Nanobody design against a cytochrome b5 heme-binding domain protein from Mobilitalea sibirica

Target sequence: MSHILNETQTKEAQLQVFTPQELAYYDGTEGKPIYVAVNNVVYDLSAAPAWVGGLHNGLIAGQDLTAQFRGCHQGVMDRLLKYPQAGFLRSEDI

Starting nanobody (VHH) sequence: QVQLQESGGGLVQAGGSLRLSCAASGSISSDSPMGWYRQAPGKQREFVAISYKGRTSYAGSVKGRFTISRDNAKNTVYLQMNSLEPEDTAVYYCNVMQGGSSYWGQGTQVTVSA

Computed backbone of the complex, before any changes:
């Protein structure tokens, strides 16, 4: 039930499966949206004040941040879950 | 492979300044994030500053005192540290993120005496 916001949000009507390369586009530079992936879920952080410019405390938008979130305090993960899901991350075939 | 060499650490009195440098060897994309972290005795390594695609971000404890800058032609990142406090005492590490990997330098000691 990750779509509770879709009915009121035009951009969130569709979920996408991202490769790492596609996700990298959404790094908050040049007006681009701010997306991050944690545990294969892509979150839209574009409304998060702490992520303006695509950077937050050494974390960089447009990336899989699962390793960086491992070992974080529980409050950090709870804050992430408040933001809309944009889709899911999958590995690019090599 | 990326190898990182930090320099510029040392002993300084509170209120003083230091400038750290980190030169990267090997092929580094100008789009790869480069930054600084630090580890004080008995503490976990913590974020200090990062530079990515012309943007910067700082830990709250160093905002207004530290400035990161980057020279992409030299594959070098700098950390200007002003108004140093004893709590800034730590080993400072350079980091670059490229190709899905993080690369770290060996660190440079900064010691701020009261």
């Amino acid at each position: 039930m990750s779509h509770i916001l879709n009915e009121t949000q035009t951009k969130e009507a569709q979920l996408q499966v991202f490769t790492p390369q596609e996700l990298a586009y959404y790094d908050g530079t040049e007006g681009k949206p701010i997306y991050v992936a944690v545990n294969n879920v892509v979150y839209d952080l574009s409304a998060a004040p702490a992520w303006v410019g695509g950077l937050h405390n050494g974390l960089i938008a447009g990336q899989d941040l699962t390793a960086q979130f491992r070992g974080c305090h529980q409050g950090v993960m709870d804050r992430l879950l408040k933001y809309p899901q944009a889709g899911f991350l999958r590995s690019e075939d090599i | 492979q990326v190898q990182l060499q930090e320099s510029g650490g040392g002993l300084v009195q509170a209120g003083g300044s230091l400038r750290l440098s980190c030169a990267a060897s090997g092929s580094i994309s100008s789009d790869s994030p480069m930054g600084w972290y630090r580890q004080a005795p008995g503490k976990q390594r913590e974020f200090v500053a990062i530079s990515y695609k012309g943007r910067t971000s700082y830990a709250g404890s160093v905002k207004g005192r530290f400035t990161i800058s980057r020279d992409n032609a030299k594959n070098t990142v700098y950390l200007q540290m002003n108004s140093l406090e004893p709590e800034d005492t730590a080993v400072y590490y350079c980091n670059v993120m490229q190709g899905g990997s993080s690369y770290w330098g060996q660190g440079t000691q900064v010691t701020v005496s009261a």

The site lies in the target's loops and comprises Asp27 to Glu30, Lys32, Gly53, Leu55 to Gly58, Ile60 and Gln63. Residues are numbered sequentially along each chain, not by an antibody scheme. All structures here are predicted, and the binding outcomes are computed from them rather than measured. The starting nanobody has no reliably modelled position on the target. Every replacement is in the nanobody and is made on the best design so far.

Trial 1. Replacing serine 57 with asparagine, in CDR2, is likely to benefit binding relative to the starting design. The nanobody now takes up a defined pose, with its Asn57 resting on target Leu55 and hydrogen bonding to the backbone of target Asn57 and Gly58. An amide reaches farther than a serine hydroxyl and can both donate and accept hydrogen bonds, which plausibly suits an exposed loop backbone. The replacement is carried forward.

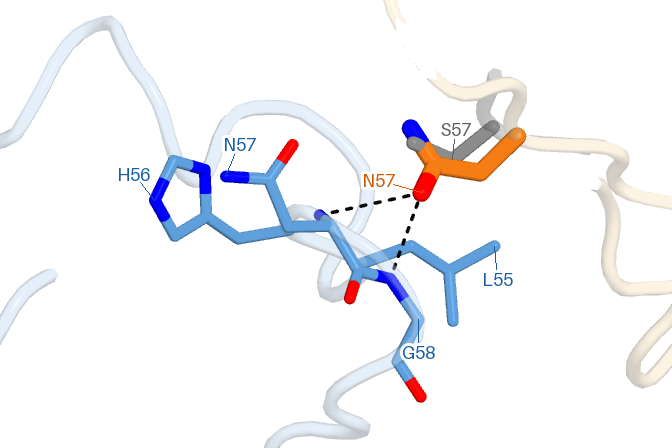
Serine 57 to asparagine beside target Leu55, His56, Asn57 and Gly58, with the old side chain gray, the new one orange and target residues blue. In every panel, a dashed line is a polar contact in that particular model; the description keeps to bonds found in a majority of the models.

Trial 2. The sequence containing isoleucine 50 to tryptophan, asparagine 57 to tryptophan and methionine 97 to valine is predicted to bind much more loosely than the best design so far. No dependable pose remains. Ile50 in CDR2 had packed against target Gly58 and Ile60, Met97 in CDR3 against target Ile60, and the nanobody's Asn57 had supplied backbone hydrogen bonds. Two large indole rings may crowd this patch, but no single replacement can be blamed.

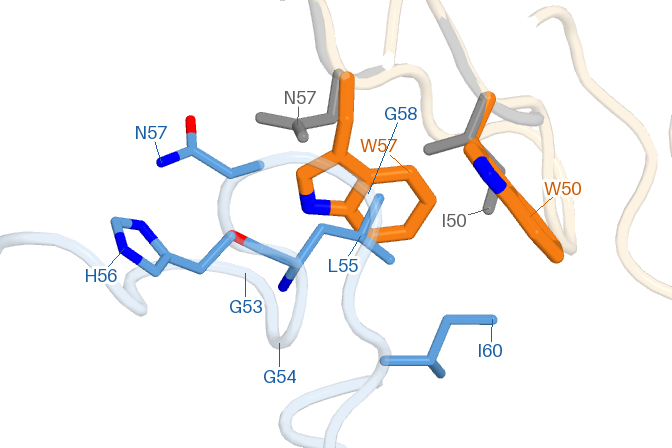
Isoleucine 50 and asparagine 57 to tryptophan, overlaid on the earlier pose, with target Leu55, Asn57, Gly58 and Ile60.

Trial 3. After asparagine 57 to glycine, predicted affinity stands far below that of the best design so far. The model can no longer place the nanobody. Glycine has no side chain to cover target Leu55 or reach the loop backbone, which suggests that those contacts help anchor the complex.

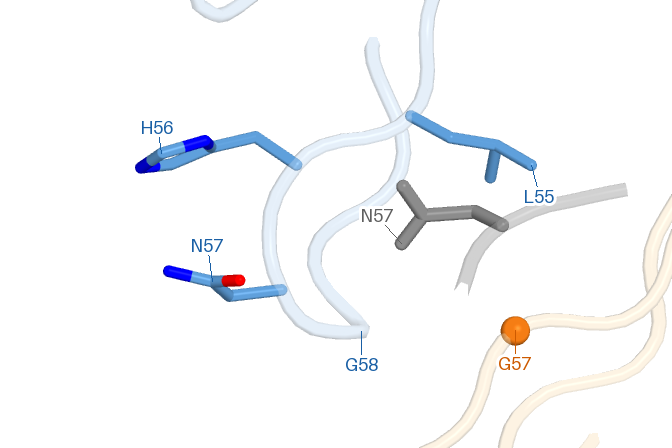
Asparagine 57 to glycine, with target Leu55, His56, Asn57 and Gly58.

Trial 4. Per the model, proline 33 to threonine probably lowers affinity sharply. Pro33, in CDR1, had leaned on target Ile60, and the variant has no settled pose. A branched, polar side chain may fit poorly here or alter the loop's shape, though one lost contact hardly explains so large an effect.

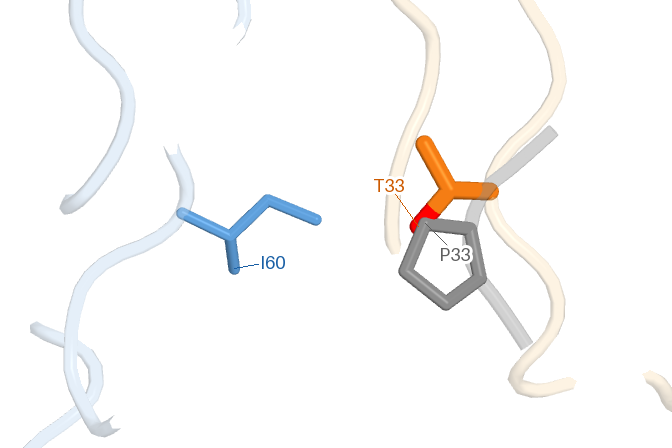
Proline 33 to threonine beside target Ile60.

Trial 5. Arginine 55 to tyrosine is likely to be very detrimental to binding, relative to the best design so far. Arg55, in CDR2, had lain against target Gly53 and hydrogen bonded to its backbone. With tyrosine the pose becomes uncertain, so this version of the interface may depend on that bond.

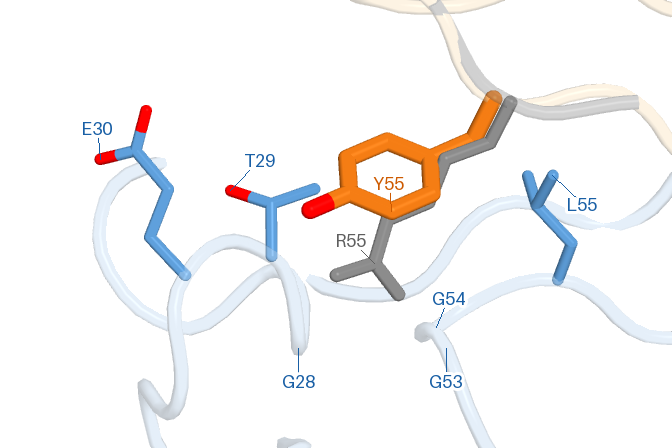
Arginine 55 to tyrosine, with target Thr29, Glu30, Gly53 and Leu55.

Trial 6. The sequence containing proline 33 to isoleucine, tyrosine 52 to phenylalanine and lysine 53 to tyrosine is expected to bind far more loosely. It finds no clear position on the target. In CDR2, Tyr52 had hydrogen bonded to target Asp27 while packing on Asp27, Leu55 and Ile60, and Lys53 had formed a salt bridge with the same aspartate. Losing both the hydroxyl and the charge is a plausible cause, although the replacement of Pro33 next to target Ile60 may also contribute.

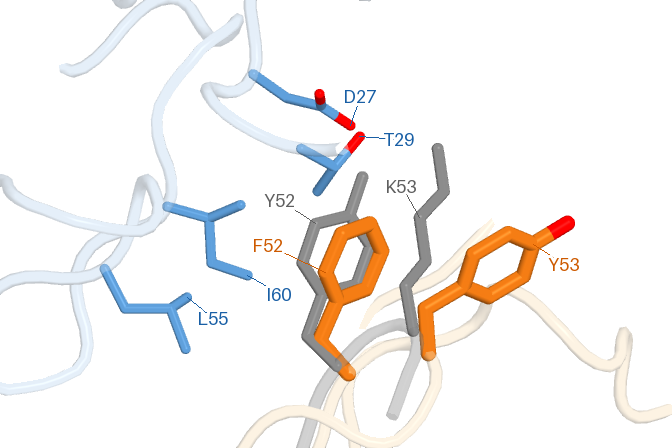
Tyrosine 52 to phenylalanine and lysine 53 to tyrosine, overlaid on the earlier pose, with target Asp27, Thr29, Leu55 and Ile60.

Trial 7. With lysine 53 to histidine, computed affinity stands well below that of the best design so far. The pose is lost. Histidine is shorter than lysine and mostly uncharged at neutral pH, making it a poor salt bridge partner for target Asp27. That attraction apparently outweighs any repulsion between Lys53 and nearby target Lys32.

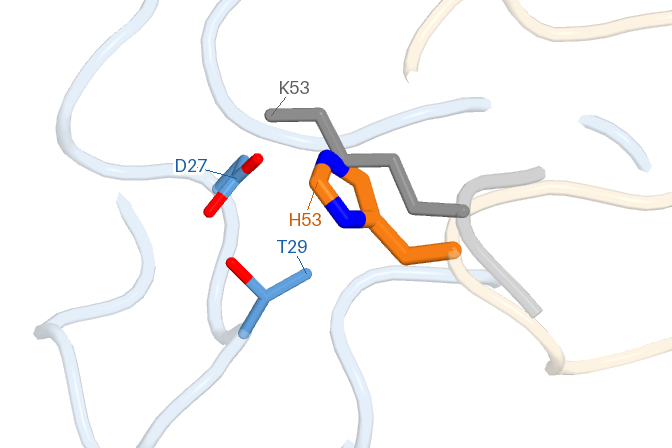
Lysine 53 to histidine, with target Asp27 and Thr29.

Trial 8. Per the model, isoleucine 50 to methionine, tyrosine 52 to arginine and arginine 55 to serine together probably reduce affinity greatly. No convincing complex forms. The replacements disturb three contacts at once: Ile50 on target Gly58 and Ile60, Tyr52 on target Asp27, Leu55 and Ile60, and Arg55 on target Gly53. Serine may be too short to reach Gly53, but the effects cannot be separated.

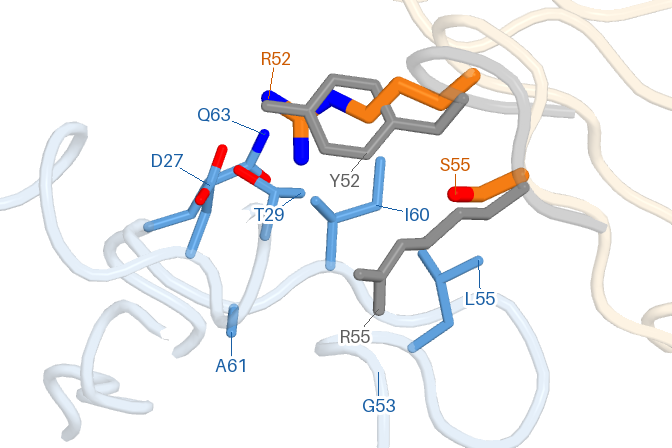
Tyrosine 52 to arginine and arginine 55 to serine, overlaid on the earlier pose, with target Asp27, Gly53, Leu55 and Ile60.

Trial 9. Tyrosine 52 to asparagine is likely to harm binding severely compared with the best design so far. The nanobody's placement becomes unreliable. Asparagine can still hydrogen bond, but is probably too short to engage target Asp27 while also covering Leu55 and Ile60.

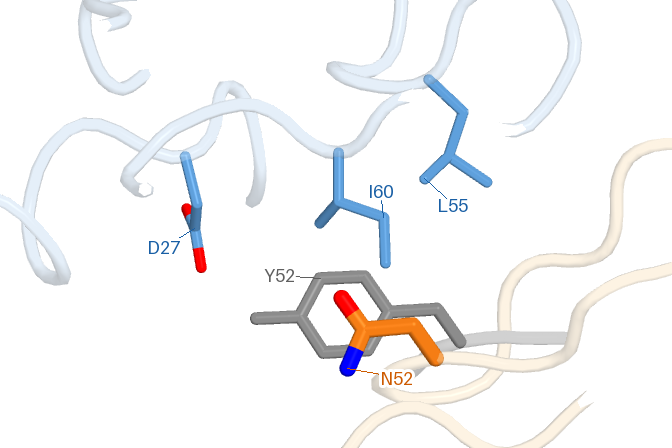
Tyrosine 52 to asparagine, with target Asp27, Leu55 and Ile60.

Trial 10. The sequence containing asparagine 57 to tryptophan is predicted to bind much more loosely. Even without the other replacements of trial 2, this one abolishes the pose. Serine, glycine and tryptophan all fare worse than asparagine here, suggesting that the target's loop backbone calls for a polar group of a particular size and reach.

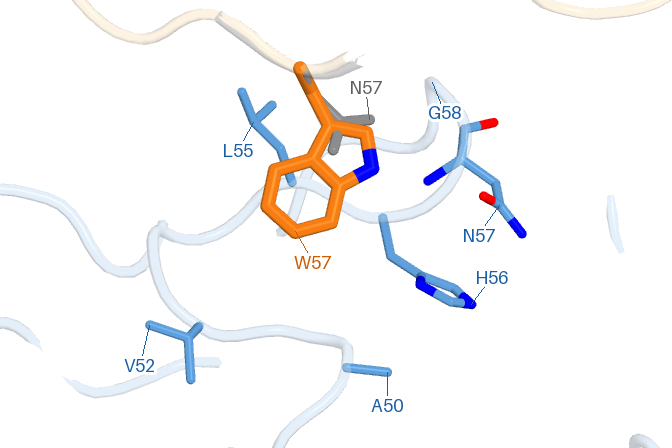
Asparagine 57 to tryptophan, overlaid on the earlier pose, with target Leu55, His56, Asn57 and Gly58.

Trial 11. After tyrosine 52 to arginine, arginine 55 to tyrosine and glycine 100 to threonine, predicted affinity stands above that of the best design so far. Arg52 forms a salt bridge with target Asp27 in place of the tyrosine's hydrogen bond, and its long side chain still covers target Leu55 and Ile60. Tyr55 gives up the hydrogen bond to target Gly53 but packs on both Gly53 and Thr29. Position 100, in CDR3, makes no consistent contact before or after. Tyr55 was unfavorable in trial 5, as was the combination containing Arg52 in trial 8, so context matters. The new salt bridge may make the old backbone bond dispensable, though a role for Thr100 cannot be excluded. All three are carried forward.

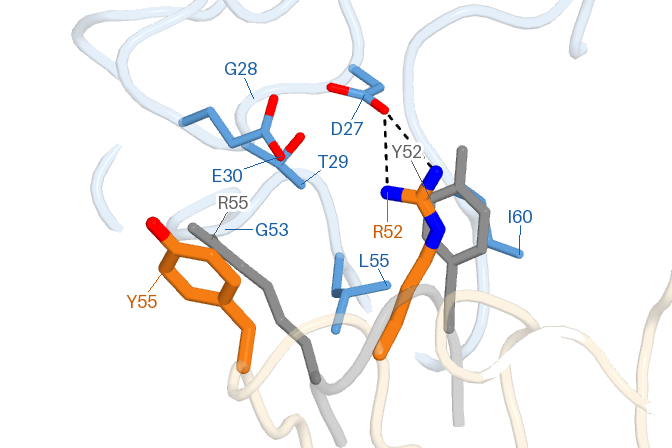
Tyrosine 52 to arginine and arginine 55 to tyrosine, with target Asp27, Thr29, Gly53, Leu55 and Ile60.

Trial 12. Per the model, tyrosine 55 to phenylalanine, threonine 56 to aspartate and asparagine 57 to tyrosine probably cut affinity drastically. The complex loses its defined arrangement. Tyr55 had rested on target Thr29 and Gly53, while Thr56 only grazed target Leu55. The nanobody's Asn57 had packed on target Leu55 and His56 besides bonding to the backbone. Earlier trials make its loss the leading suspect, although it is not isolated here.

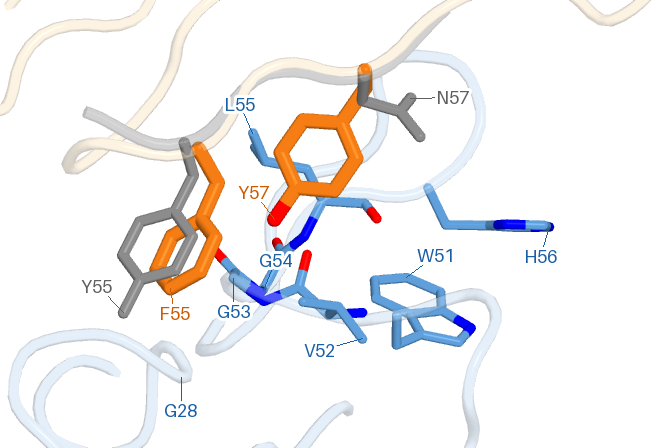
Tyrosine 55 to phenylalanine and asparagine 57 to tyrosine, overlaid on the earlier pose, with target Gly53, Leu55 and His56.

Trial 13. Isoleucine 50 to valine is likely to be strongly detrimental to binding, relative to the best design so far. Ile50 had sat against target Leu55, Gly58 and Ile60. Valine is just one carbon smaller, yet the model finds no firm pose, which points to a closely fitted hydrophobic contact.

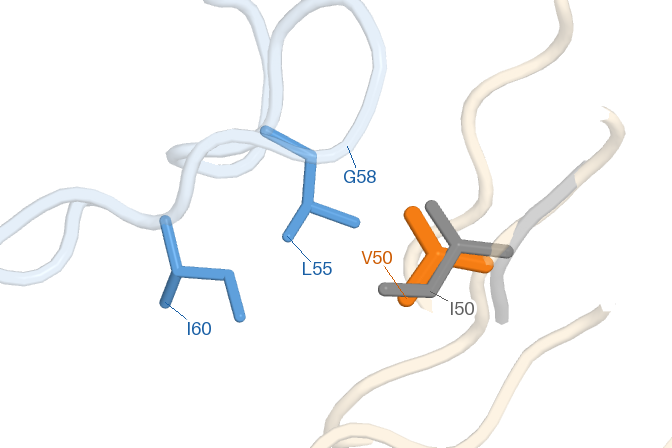
Isoleucine 50 to valine, with target Leu55, Gly58 and Ile60.

Trial 14. The sequence containing proline 33 to glycine, methionine 97 to glutamine and serine 102 to glutamine is predicted to bind much more tightly. Gln97 keeps the methionine's packing on target Ile60 and adds a hydrogen bond to the backbone of target Gly58, while the nanobody's Asn57 loses its bond to that residue. Gly33 only brushes target Ile60, and position 102 in CDR3 stays without a lasting contact. Glutamine's combination of length and a polar tip may suit position 97, and glycine may give it room, but none of the three is tested alone. All are carried forward.

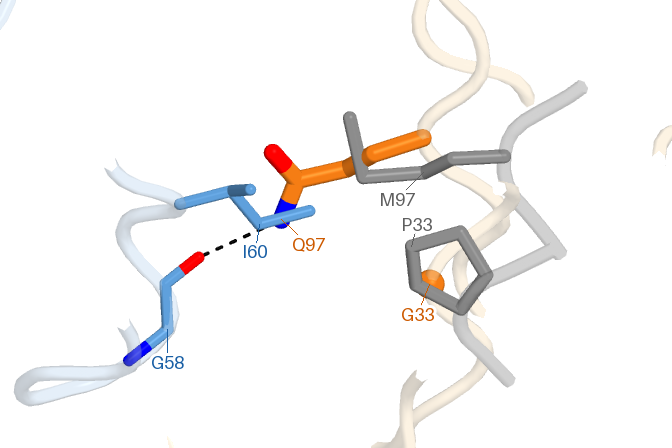
Methionine 97 to glutamine and proline 33 to glycine, with target Gly58 and Ile60.

Trial 15. Following isoleucine 50 to threonine, arginine 52 to methionine and tyrosine 55 to asparagine, expected affinity stands far below that of the best design so far. No credible pose survives. Threonine brings a smaller, polar group to target Leu55, Gly58 and Ile60, methionine cannot form the salt bridge with target Asp27, and asparagine lacks the ring that lay on target Thr29 and Gly53. Any of these could contribute.

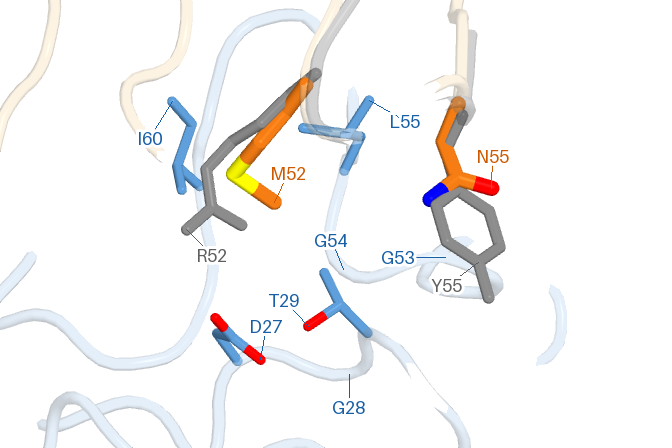
Arginine 52 to methionine and tyrosine 55 to asparagine, with target Asp27, Thr29, Gly53, Leu55 and Ile60.

Trial 16. Per the model, threonine 56 to tyrosine probably leaves affinity about the same. Both side chains make only glancing contact with target Leu55, so this CDR2 position seems to lie at the rim, where extra bulk matters little. The best design so far keeps Thr56.

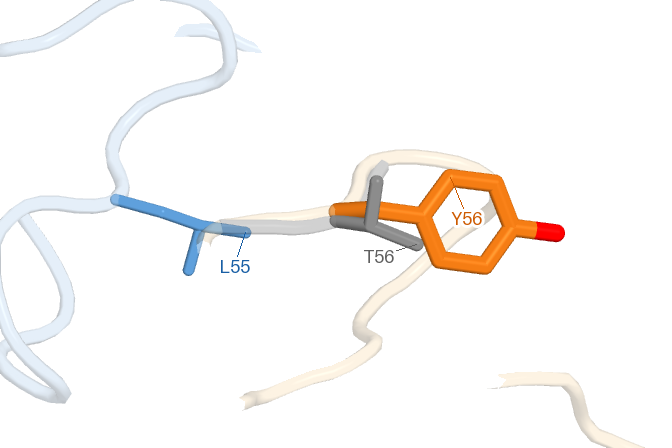
Threonine 56 to tyrosine beside target Leu55.

Trial 17. Isoleucine 50 to leucine, tyrosine 55 to arginine and threonine 56 to alanine are together likely to weaken binding greatly, relative to the best design so far. The pose persists: Leu50 meets the same three target residues as isoleucine, and Ala56 still skims target Leu55. Arg55 packs on target Gly53 but not Thr29, and Lys53 loses a hydrogen bond it had made to Thr29. The nanobody's Asn57 regains its bond to target Gly58. The lost hold on Thr29 may matter, as may leucine's different shape, but the contacts do not fully explain the size of the drop.

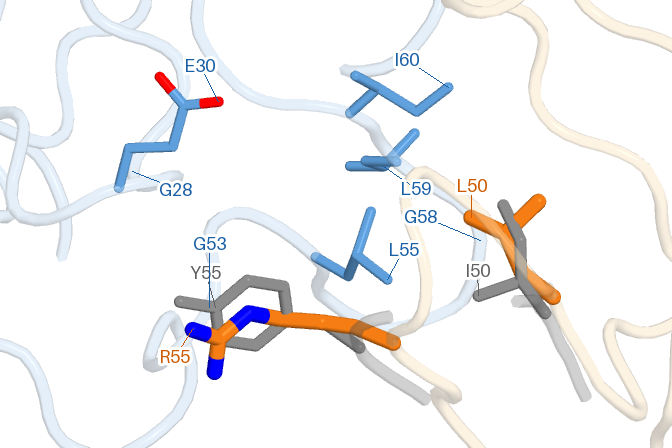
Isoleucine 50 to leucine and tyrosine 55 to arginine, with target Gly53, Leu55, Gly58 and Ile60.

Trial 18. The sequence containing tyrosine 55 to leucine, threonine 56 to serine and glycine 99 to isoleucine is expected to bind more loosely than the best design so far. The new leucine reaches target Gly53 but not Thr29, and Ser56 remains marginal. Lys53 again loses its bond to Thr29, and Arg52 no longer packs on target Leu55. In CDR3, Gly99 had just grazed target Gln63, whereas Ile99 packs on target Pro20 and Ala24, and Thr100 also meets Pro20. These additions and a restored bond from the nanobody's Asn57 to target Gly58 apparently do not offset the losses.

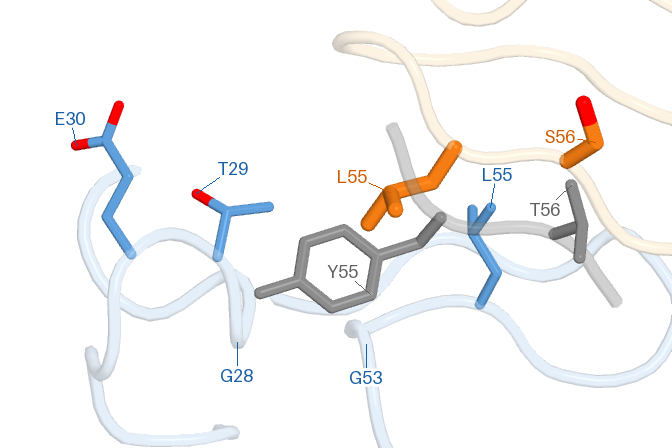
Tyrosine 55 to leucine and threonine 56 to serine, with target Thr29, Gly53 and Leu55.

The best design overall comes from trial 14. It carries Gly33, Arg52, Tyr55, Asn57, Gln97, Thr100 and Gln102, has a confidently modelled interface, and is predicted to bind far better than the starting nanobody.

Final sequence: QVQLQESGGGLVQAGGSLRLSCAASGSISSDSGMGWYRQAPGKQREFVAISRKGYTNYAGSVKGRFTISRDNAKNTVYLQMNSLEPEDTAVYYCNVQQGTSQYWGQGTQVTVSA

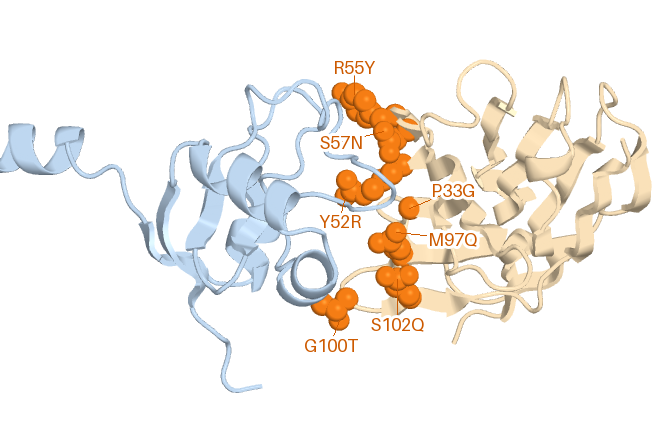
The final complex, with the target pale blue, the nanobody pale orange and side chains that differ from the start as orange spheres.

Against this target, the predictions favor an interface carried mainly by CDR2. Target Asp27 is best met by long, positively charged side chains, with Arg52 also covering target Leu55 and Ile60, and Lys53 also bonding to target Thr29. Position 50 favors isoleucine, fitted against target Leu55, Gly58 and Ile60. Alongside Arg52, position 55 favors a tyrosine ring spanning target Thr29 and Gly53. The backbone of target Asn57 and Gly58 suits amides, supplied by the nanobody's Asn57 and Gln97, while framework Phe47 packs on the same two residues. Positions 56, 100 and 102 make little or no contact.

The predictions argue against shrinking Ile50, shortening residue 52, removing the charge at 53, putting glycine or a large aromatic at 57, or placing threonine at 33. They also disfavor combinations that give up the contacts with target Thr29, even when CDR3 gains new ones elsewhere.